Designing a nanobody against a bacterial HIT domain protein

The chemical problem at this site is that oily and charged side chains sit side by side. A helix offers Phe138 and Leu141, but surrounds them with Asp133, Glu134, Arg137 and Glu144. Nearby lie Tyr85 and loops bearing His43, Pro45 and Tyr115. A binder has to cover the nonpolar patches while leaving the charges a partner or access to water.

Our target is a HIT domain-containing protein from the candidate phyla of bacteria: MYNHEPENYTCPFCIYVSDSKFKYLVYKDDYLSAFISSAMWPHNPGIVIIIPNKHIENIYDMPDSLLAETHILAKKLALAMKIAYRCHGVSIRQHNEPAGNQEVMHYHFQIIPRYNNDDLYINHRKKSDILNDERLRFASLLKEQLKSDAN

Our starting binder is this nanobody: QVQLVESGGGLVQAGGSLRLSCAASGSVDNVLSVGWYRQAPGKERELVAAIFNGGKIKYADSVKGRFTISRDNAKNTVYLQMNSLKPEDTAVYYCNFFILSFRGGKPEVYDYWGKGTPVTVSS

Structure prediction before any mutation:
Amino acid sequence: MYNHEPENYTCPFCIYVSDSKFKYLVYKDDYLSAFISSAMWPHNPGIVIIIPNKHIENIYDMPDSLLAETHILAKKLALAMKIAYRCHGVSIRQHNEPAGNQEVMHYHFQIIPRYNNDDLYINHRKKSDILNDERLRFASLLKEQLKSDAN
Amino acid sequence: QVQLVESGGGLVQAGGSLRLSCAASGSVDNVLSVGWYRQAPGKERELVAAIFNGGKIKYADSVKGRFTISRDNAKNTVYLQMNSLKPEDTAVYYCNFFILSFRGGKPEVYDYWGKGTPVTVSS
Repeated sequence: MYNHEPENYTCPFCIYVSDSKFKYLVYKDDYLSAFISSAMWPHNPGIVIIIPNKHIENIYDMPDSLLAETHILAKKLALAMKIAYRCHGVSIRQHNEPAGNQEVMHYHFQIIPRYNNDDLYINHRKKSDILNDERLRFASLLKEQLKSDAN
Repeated sequence: QVQLVESGGGLVQAGGSLRLSCAASGSVDNVLSVGWYRQAPGKERELVAAIFNGGKIKYADSVKGRFTISRDNAKNTVYLQMNSLKPEDTAVYYCNFFILSFRGGKPEVYDYWGKGTPVTVSS
């Protein structure tokens, strides 16, 4: 079996989806939400996480159409991130099951700003919490950049 | 190190205008956003207006149509023109520069705040 979530699991991402005042939201529609991660690596702040609004543990349970929409949204966010952060590149990661480094048992897709010599993979054990005020600034930055397509 | 110097606050009657100015001294590179926040006594600090990298501007709903943010990139200065002031605009106004710096060869975020400039709008 590929489902690992504990009995009576309280999913932190479901709490974010249900919270109409969630401050770190970047994008939301009927099916997907995106927000600034509470975690960062030393030189890669402002990571975006895309999740299905429905509680779906991992890639094996994701409907194919929702997987496709997740990648389409990831492209939009990566383009926005290139403009808003002026990052040198973007990495995309998605982890399934504990052996695959999944820590929250809700399917999530990470979009990571990359910079020359940022040492992301060397620093994998140096994860820390982003400051709340910085998290808010990144959320505002990307949310506003996404609105540019309405002009 | 970046230092922010705010000016232009003070006492004004309702319906009046003020222009706030915030100049950044020191070396700045890759400024992600600049803006103005305010904090009234007993309340949380709130966004008033911001200019984001990429040129987008956001205003708080309570100030839309009355306040205008602008920026002079050559001078590293951000301005807030405040027209049609109301007593509820009374607060300490803080400027903010949110920067991704490459000093030391690796990117680091810096969140610089001014010391604040008081604005009092009398009825």

Numbering is sequential along each chain and follows no antibody scheme. All the structures and binding outcomes here are computational estimates, and none has been measured. Each round modifies the current lead, the best design so far, and is compared with it.

1. We begin in the binder's CDR2 with Phe52Tyr, where the phenyl ring lies against the target's Ser140, Leu141 and Glu144. Predicted affinity increases, and this becomes the current lead. Tyrosine touches the same residues, so the contacts do not explain the gain, though a ring with a hydroxyl may suit this partly polar surface.

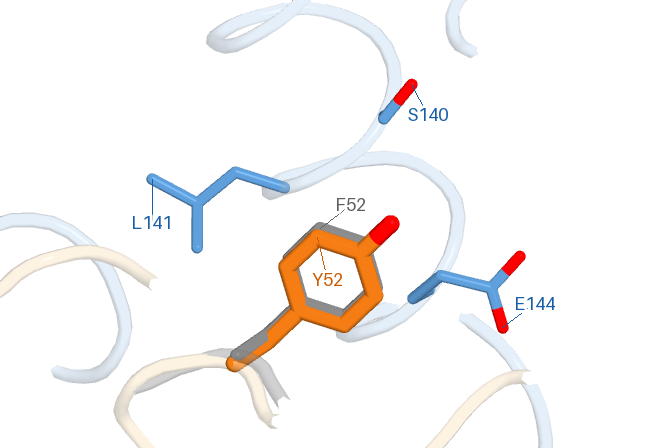
Phe52Tyr beside Ser140, Leu141 and Glu144, with the old side chain gray, the new one orange and target residues blue. Here and below, any dashes link polar atoms that lie close in one sampled model; the text follows the consensus of the predictions, so the two can differ.

2. Next comes Tyr52Glu + Leu100Arg. Tyr52 covers that same stretch of helix, and Leu100, in CDR3, rests on the target's Tyr115. The predicted loss is large, and the pair is dropped. No reliable complex emerges. Glutamate would put a negative charge near the target's Glu144, and arginine a positive one against a ring, but we cannot apportion the blame.

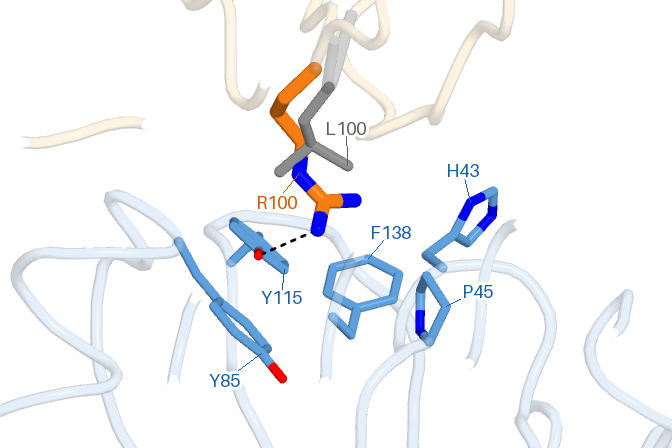
Leu100Arg with target residues including Tyr85, Tyr115 and Phe138.

3. Leu32Gly takes us to CDR1, where the leucine touches the target's Tyr85, Phe138 and Leu141. Predicted affinity decreases sharply, so leucine stays. The model cannot place this variant with confidence. Glycine probably leaves the hydrophobic patch uncovered, and may also loosen the loop.

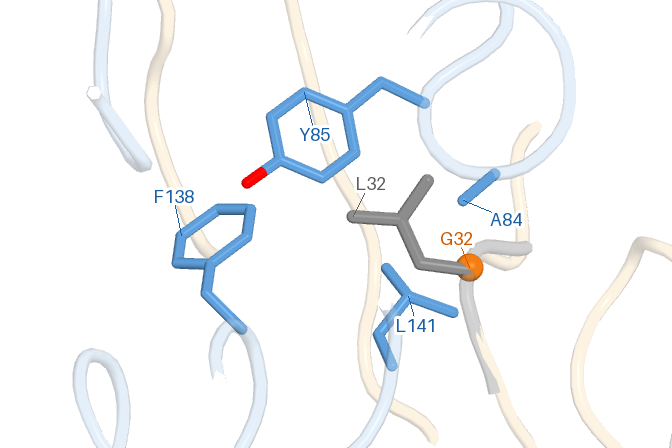
Leu32Gly, overlaid on the earlier pose, with target Ala84, Tyr85, Phe138 and Leu141.

4. In CDR3 we try Glu108Val + Asp111Asn. Glu108 only grazes the target's His43, while Asp111 forms a salt bridge with its Arg137. The result is a predicted gain, and both substitutions join the current lead. Val108 remains peripheral. Asn111 now hydrogen bonds to the target's Asp133, as does framework Trp113. The binder's Tyr37 meets Arg137 and its Phe102 meets His88, while its Lys56 lets go of Glu144, Lys147 and Asp149. Shedding negative charge near the target's Asp133 and Glu134 may outweigh the lost salt bridges, though neither substitution is tested alone.

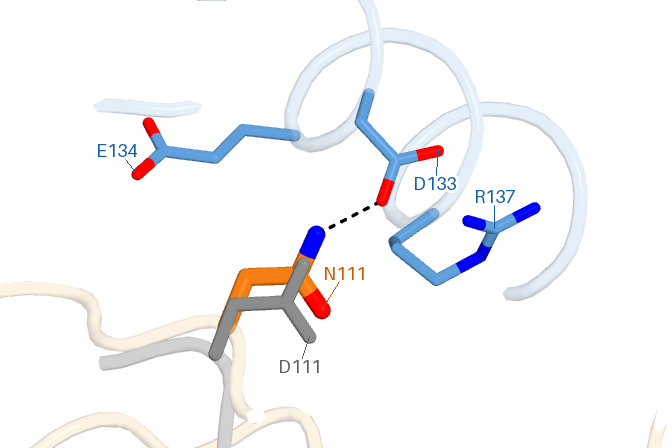
Asp111Asn with target Asp133, Glu134 and Arg137.

5. Now consider Leu32Gln + Lys106Gln. Leu32 sits against the target's Tyr85 and Leu141. Lys106, in CDR3, lies along His43, hydrogen bonds to the Asn117 backbone and pairs with Asp119. Predicted affinity decreases steeply, and neither is kept. The binding mode becomes uncertain. A polar amide on an oily patch and the removal of a salt bridge are both plausible causes.

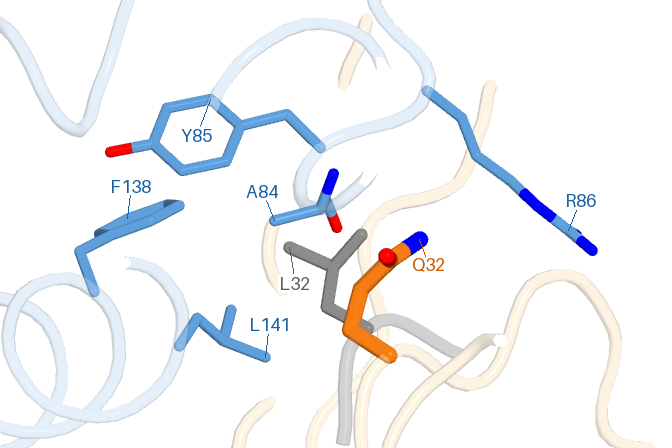
Leu32Gln with target residues including Tyr85, Phe138 and Leu141.

6. Pro107Leu changes a CDR3 proline that touches the target's His43 and Tyr115 and makes a backbone hydrogen bond to His43. We see a predicted loss, and the current lead stands. Leucine keeps those contacts and also reaches Pro45. However, the binder's Lys106 loses Asn117 and Asp119, and its Phe102 leaves His88. The loop seems to shift, paying for the added contact elsewhere.

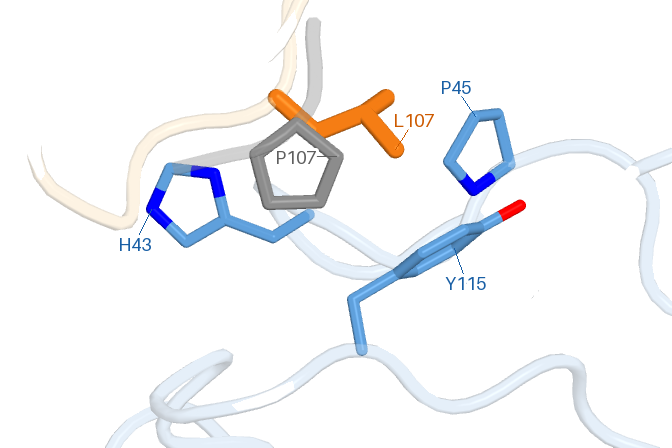
Pro107Leu with target His43, Pro45 and Tyr115.

7. This round combines Val31Ile + Lys58Ser + Pro107Leu. Val31, in CDR1, has no lasting target contact. Lys58, in CDR2, forms a salt bridge with the target's Glu144 but also sits near its Lys147, and Pro107 lies against His43 and Tyr115. Predicted affinity decreases, and the set is discarded. Ile31 finds no steady partner, Ser58 touches Glu144 without a charge pair, and Leu107 lacks the backbone bond to His43. The binder's Phe98 gains Leu141, but Lys106 and Phe102 suffer the same losses as in round 6, which may again be the cost.

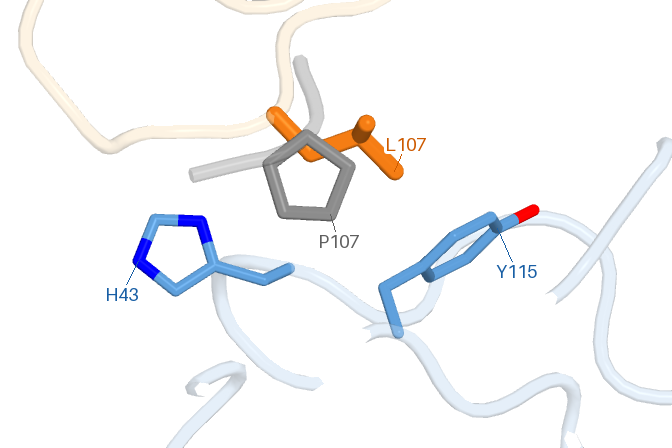
Pro107Leu with target His43 and Tyr115.

8. Tyr52Trp enlarges the ring lying over the target's Ser140, Leu141 and Glu144. This brings a large predicted loss, so tyrosine is retained. Tryptophan touches the same residues, and the binder's Ser33 and Asn96 gain hydrogen bonds to Arg137. Yet its Asn53 loses the Ala84 backbone, Phe98 loses Glu134, and Phe102 loses His88. The bulkier ring plausibly nudges the whole nanobody out of register.

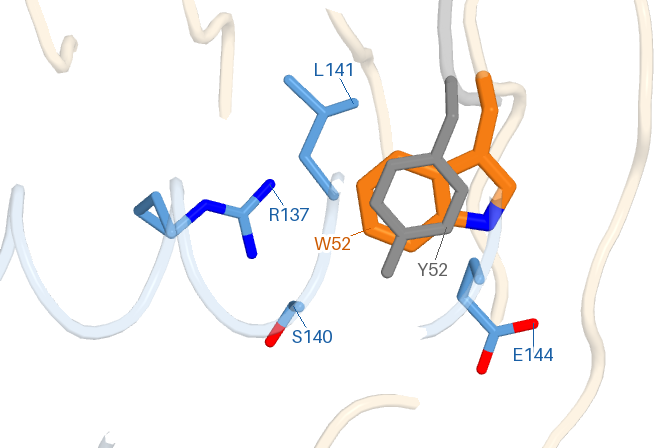
Tyr52Trp with target Arg137, Ser140, Leu141 and Glu144.

9. With Pro107Val we return to the proline beside the target's His43 and Tyr115. Predicted affinity is essentially unchanged, and the current lead holds. Valine preserves the backbone bond and adds Pro45. The binder's Lys56 regains Lys147 and Asp149 and its Phe98 reaches Leu141, while Lys106 gives up Asn117 and Asp119 and Tyr37 gives up Arg137. These trades appear to cancel.

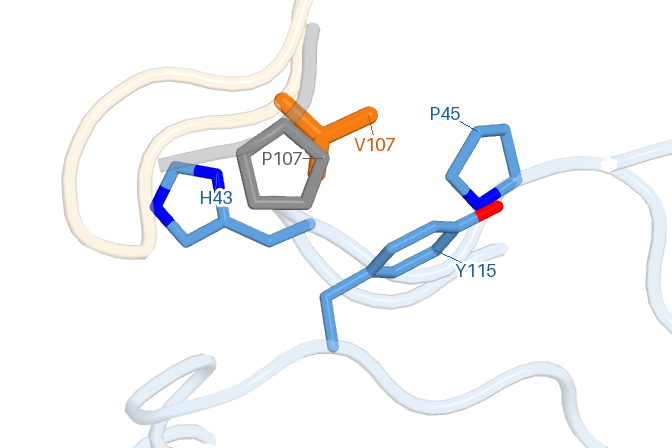
Pro107Val with target His43, Pro45 and Tyr115.

10. We move to Asn30Gly + Phe98Val + Pro107Thr. Asn30, in CDR1, brushes the target's Tyr85 and Arg86. Phe98, in CDR3, spans Glu134, Arg137 and Phe138, and Pro107 contacts His43 and Tyr115. A heavy predicted loss rules the combination out. There is no dependable structure to inspect. Valine is probably too small to stand in for the broad ring, but either of the other substitutions could contribute.

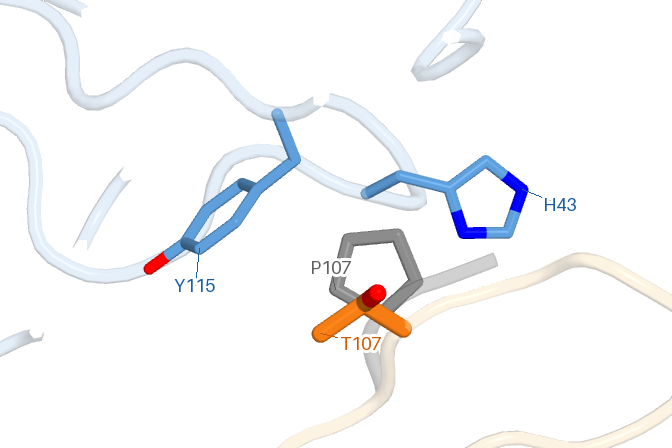
Pro107Thr, overlaid on the earlier pose, with target His43 and Tyr115.

11. In Leu32Val + Lys58Asn, we replace the leucine against the target's Tyr85 and Leu141, and the lysine paired with its Glu144. Predicted affinity decreases greatly, and we keep neither. The complex is poorly defined. Valine branches right next to the backbone and may fit the patch badly, while asparagine forfeits the salt bridge; the effects cannot be separated.

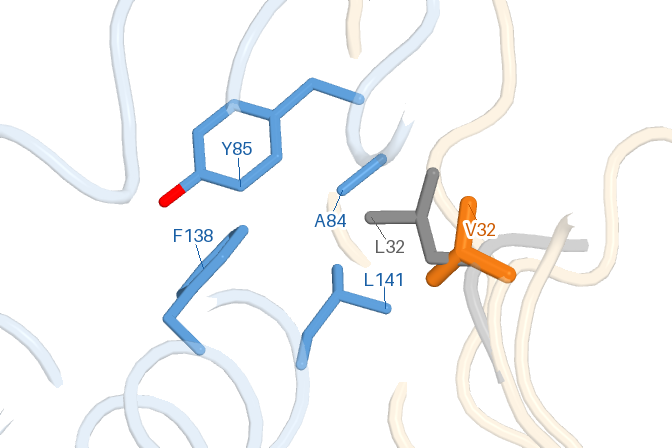
Leu32Val with target Ala84, Tyr85, Phe138 and Leu141.

12. Leu32Pro also replaces the side chain touching the target's Tyr85 and Leu141. Predicted affinity stays about level, and the current lead keeps its leucine. Proline holds Leu141 but not Tyr85. The binder's Asn30, Lys56 and Phe98 pick up Arg86, Lys147 and Leu141 respectively, while its Tyr52, Leu100 and Phe102 lose Ser140, Tyr115 and His88. Perhaps a rigid, nonpolar ring preserves enough of the loop's shape and coverage for the neighbors to compensate.

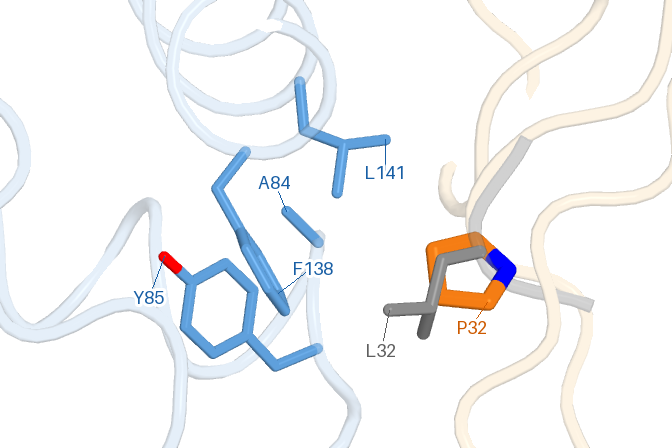
Leu32Pro with target Ala84, Tyr85, Phe138 and Leu141.

13. Take Asn53Leu + Lys58Arg + Leu100Phe. Asn53, in CDR2, hydrogen bonds to the target's Arg86 and the Ala84 backbone. Lys58 pairs with Glu144, and Leu100 touches Tyr115. The outcome is a large predicted loss, and all are set aside. The model settles on no trustworthy arrangement. Leucine's side chain cannot make the hydrogen bonds of asparagine, a likely problem, although the added bulk at 58 and 100 may matter too.

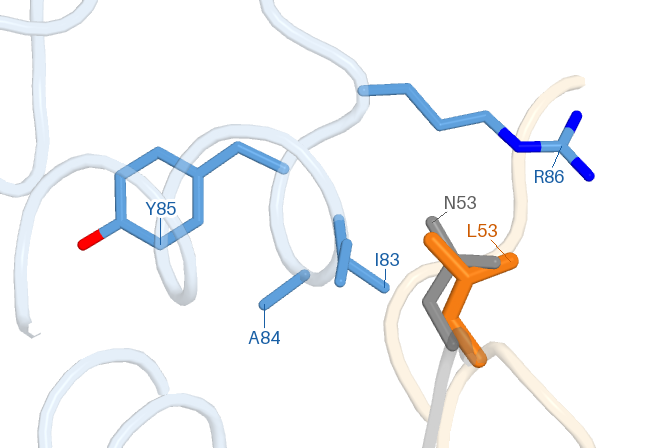
Asn53Leu with target Ile83, Ala84, Tyr85 and Arg86.

14. Asn30Thr + Phe98Leu alters the asparagine that skims the target's Tyr85 and Arg86, and the ring across its Glu134, Arg137 and Phe138. Predicted affinity decreases sharply, leaving the current lead in place. The docking is again unreliable. Leucine is hydrophobic but lacks a flat face to lay against arginine or another ring. That reading fits round 10, though both rounds also change Asn30.

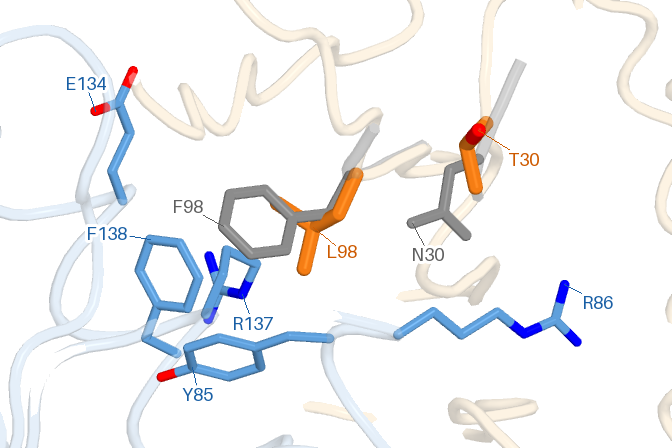
Phe98Leu + Asn30Thr, overlaid on the earlier pose, with target Tyr85, Arg86, Glu134, Arg137 and Phe138.

15. Here we have Lys58Ser + Leu100Thr + Pro107Leu. Lys58 sits between the target's Glu144 and Lys147, Leu100 leans on Tyr115, and Pro107 touches His43 and Tyr115. Predicted affinity increases, and the whole set passes into the current lead. Ser58 still touches Glu144, and Thr100 has no steady partner. Leu107 covers Pro45 and Tyr115 and keeps the backbone bond to His43, and this time Lys106 and Phe102 hold their contacts. Compare the predicted losses with Leu107 in rounds 6 and 7. A smaller residue at 100 may make room for it beside Tyr115, but the credit belongs to the combination.

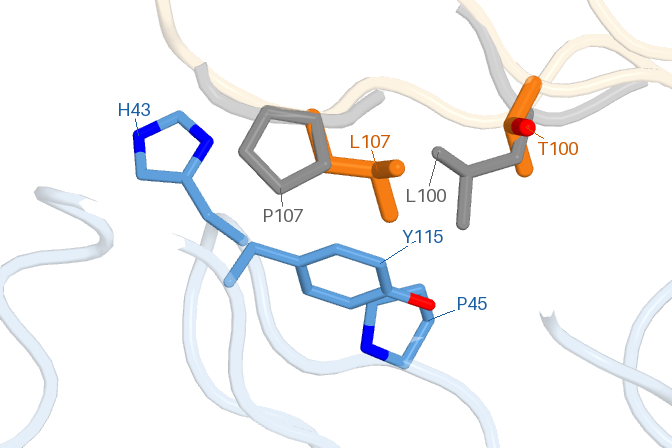
Pro107Leu + Leu100Thr with target His43, Pro45 and Tyr115.

16. Leu32Ile swaps the leucine against the target's Tyr85 and Leu141 for its isomer. The predicted loss is large, and leucine remains. No convincing bound structure results. Size and hydrophobicity hardly change, so shape is the likely issue: isoleucine, like valine, branches at the beta carbon, whereas the tolerated leucine and proline do not.

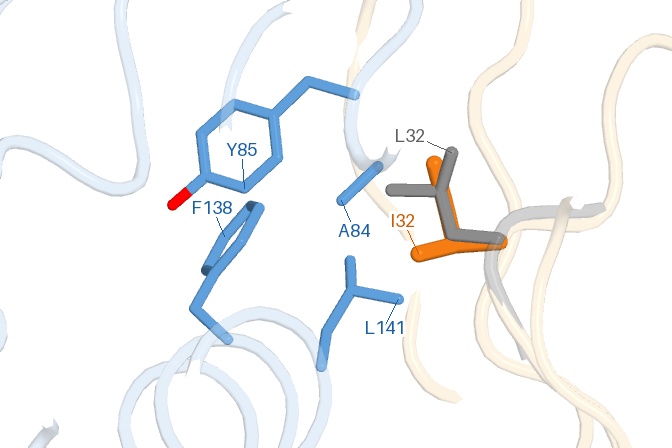
Leu32Ile, overlaid on the earlier pose, with target Ala84, Tyr85, Phe138 and Leu141.

The best design overall is the one from round 15, carrying Phe52Tyr + Lys58Ser + Leu100Thr + Pro107Leu + Glu108Val + Asp111Asn. Its interface is modelled with confidence, and its predicted gain over the start is large.

Its sequence is: QVQLVESGGGLVQAGGSLRLSCAASGSVDNVLSVGWYRQAPGKERELVAAIYNGGKISYADSVKGRFTISRDNAKNTVYLQMNSLKPEDTAVYYCNFFITSFRGGKLVVYNYWGKGTPVTVSS

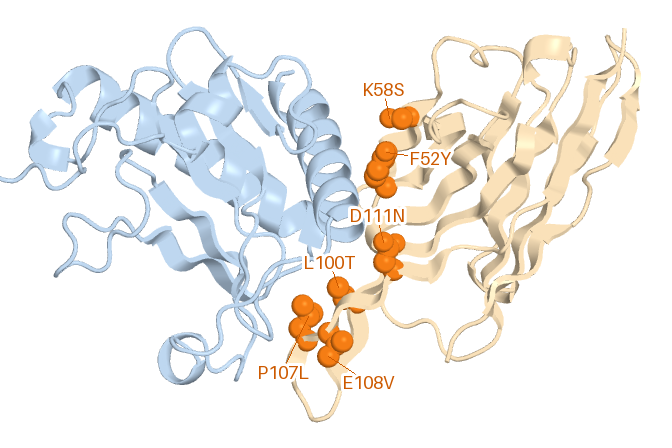
The final complex, with the target pale blue, the binder pale orange and the side chains that differ from the start as orange spheres.

So what does this target want? The predictions favor a closely fitted nonpolar center: leucine at binder position 32 against the target's Tyr85 and Leu141, tyrosine at 52 along Ser140, Leu141 and Glu144, and probably phenylalanine at 98 over Arg137 and Phe138. In CDR3, Phe102, Leu107 and Val109 extend the coverage to the target's His88, Tyr115 and Pro45, with Leu107 favored only in company with the small, polar Ser58 and Thr100.

Around that center, the favored design has matched polar partners: Asn53 for the target's Arg86 and the Ile83 and Ala84 backbone, Lys106 for Asn117 and Asp119, and a neutral Asn111, introduced together with Val108, for Asp133. The predictions argue against glycine or beta branching at 32 and tryptophan at 52. More tentatively, since these came in combinations, they disfavor polarity at 32, acid at 52, loss of the ring at 98, and removal of the polar groups at 53 or the charge at 106.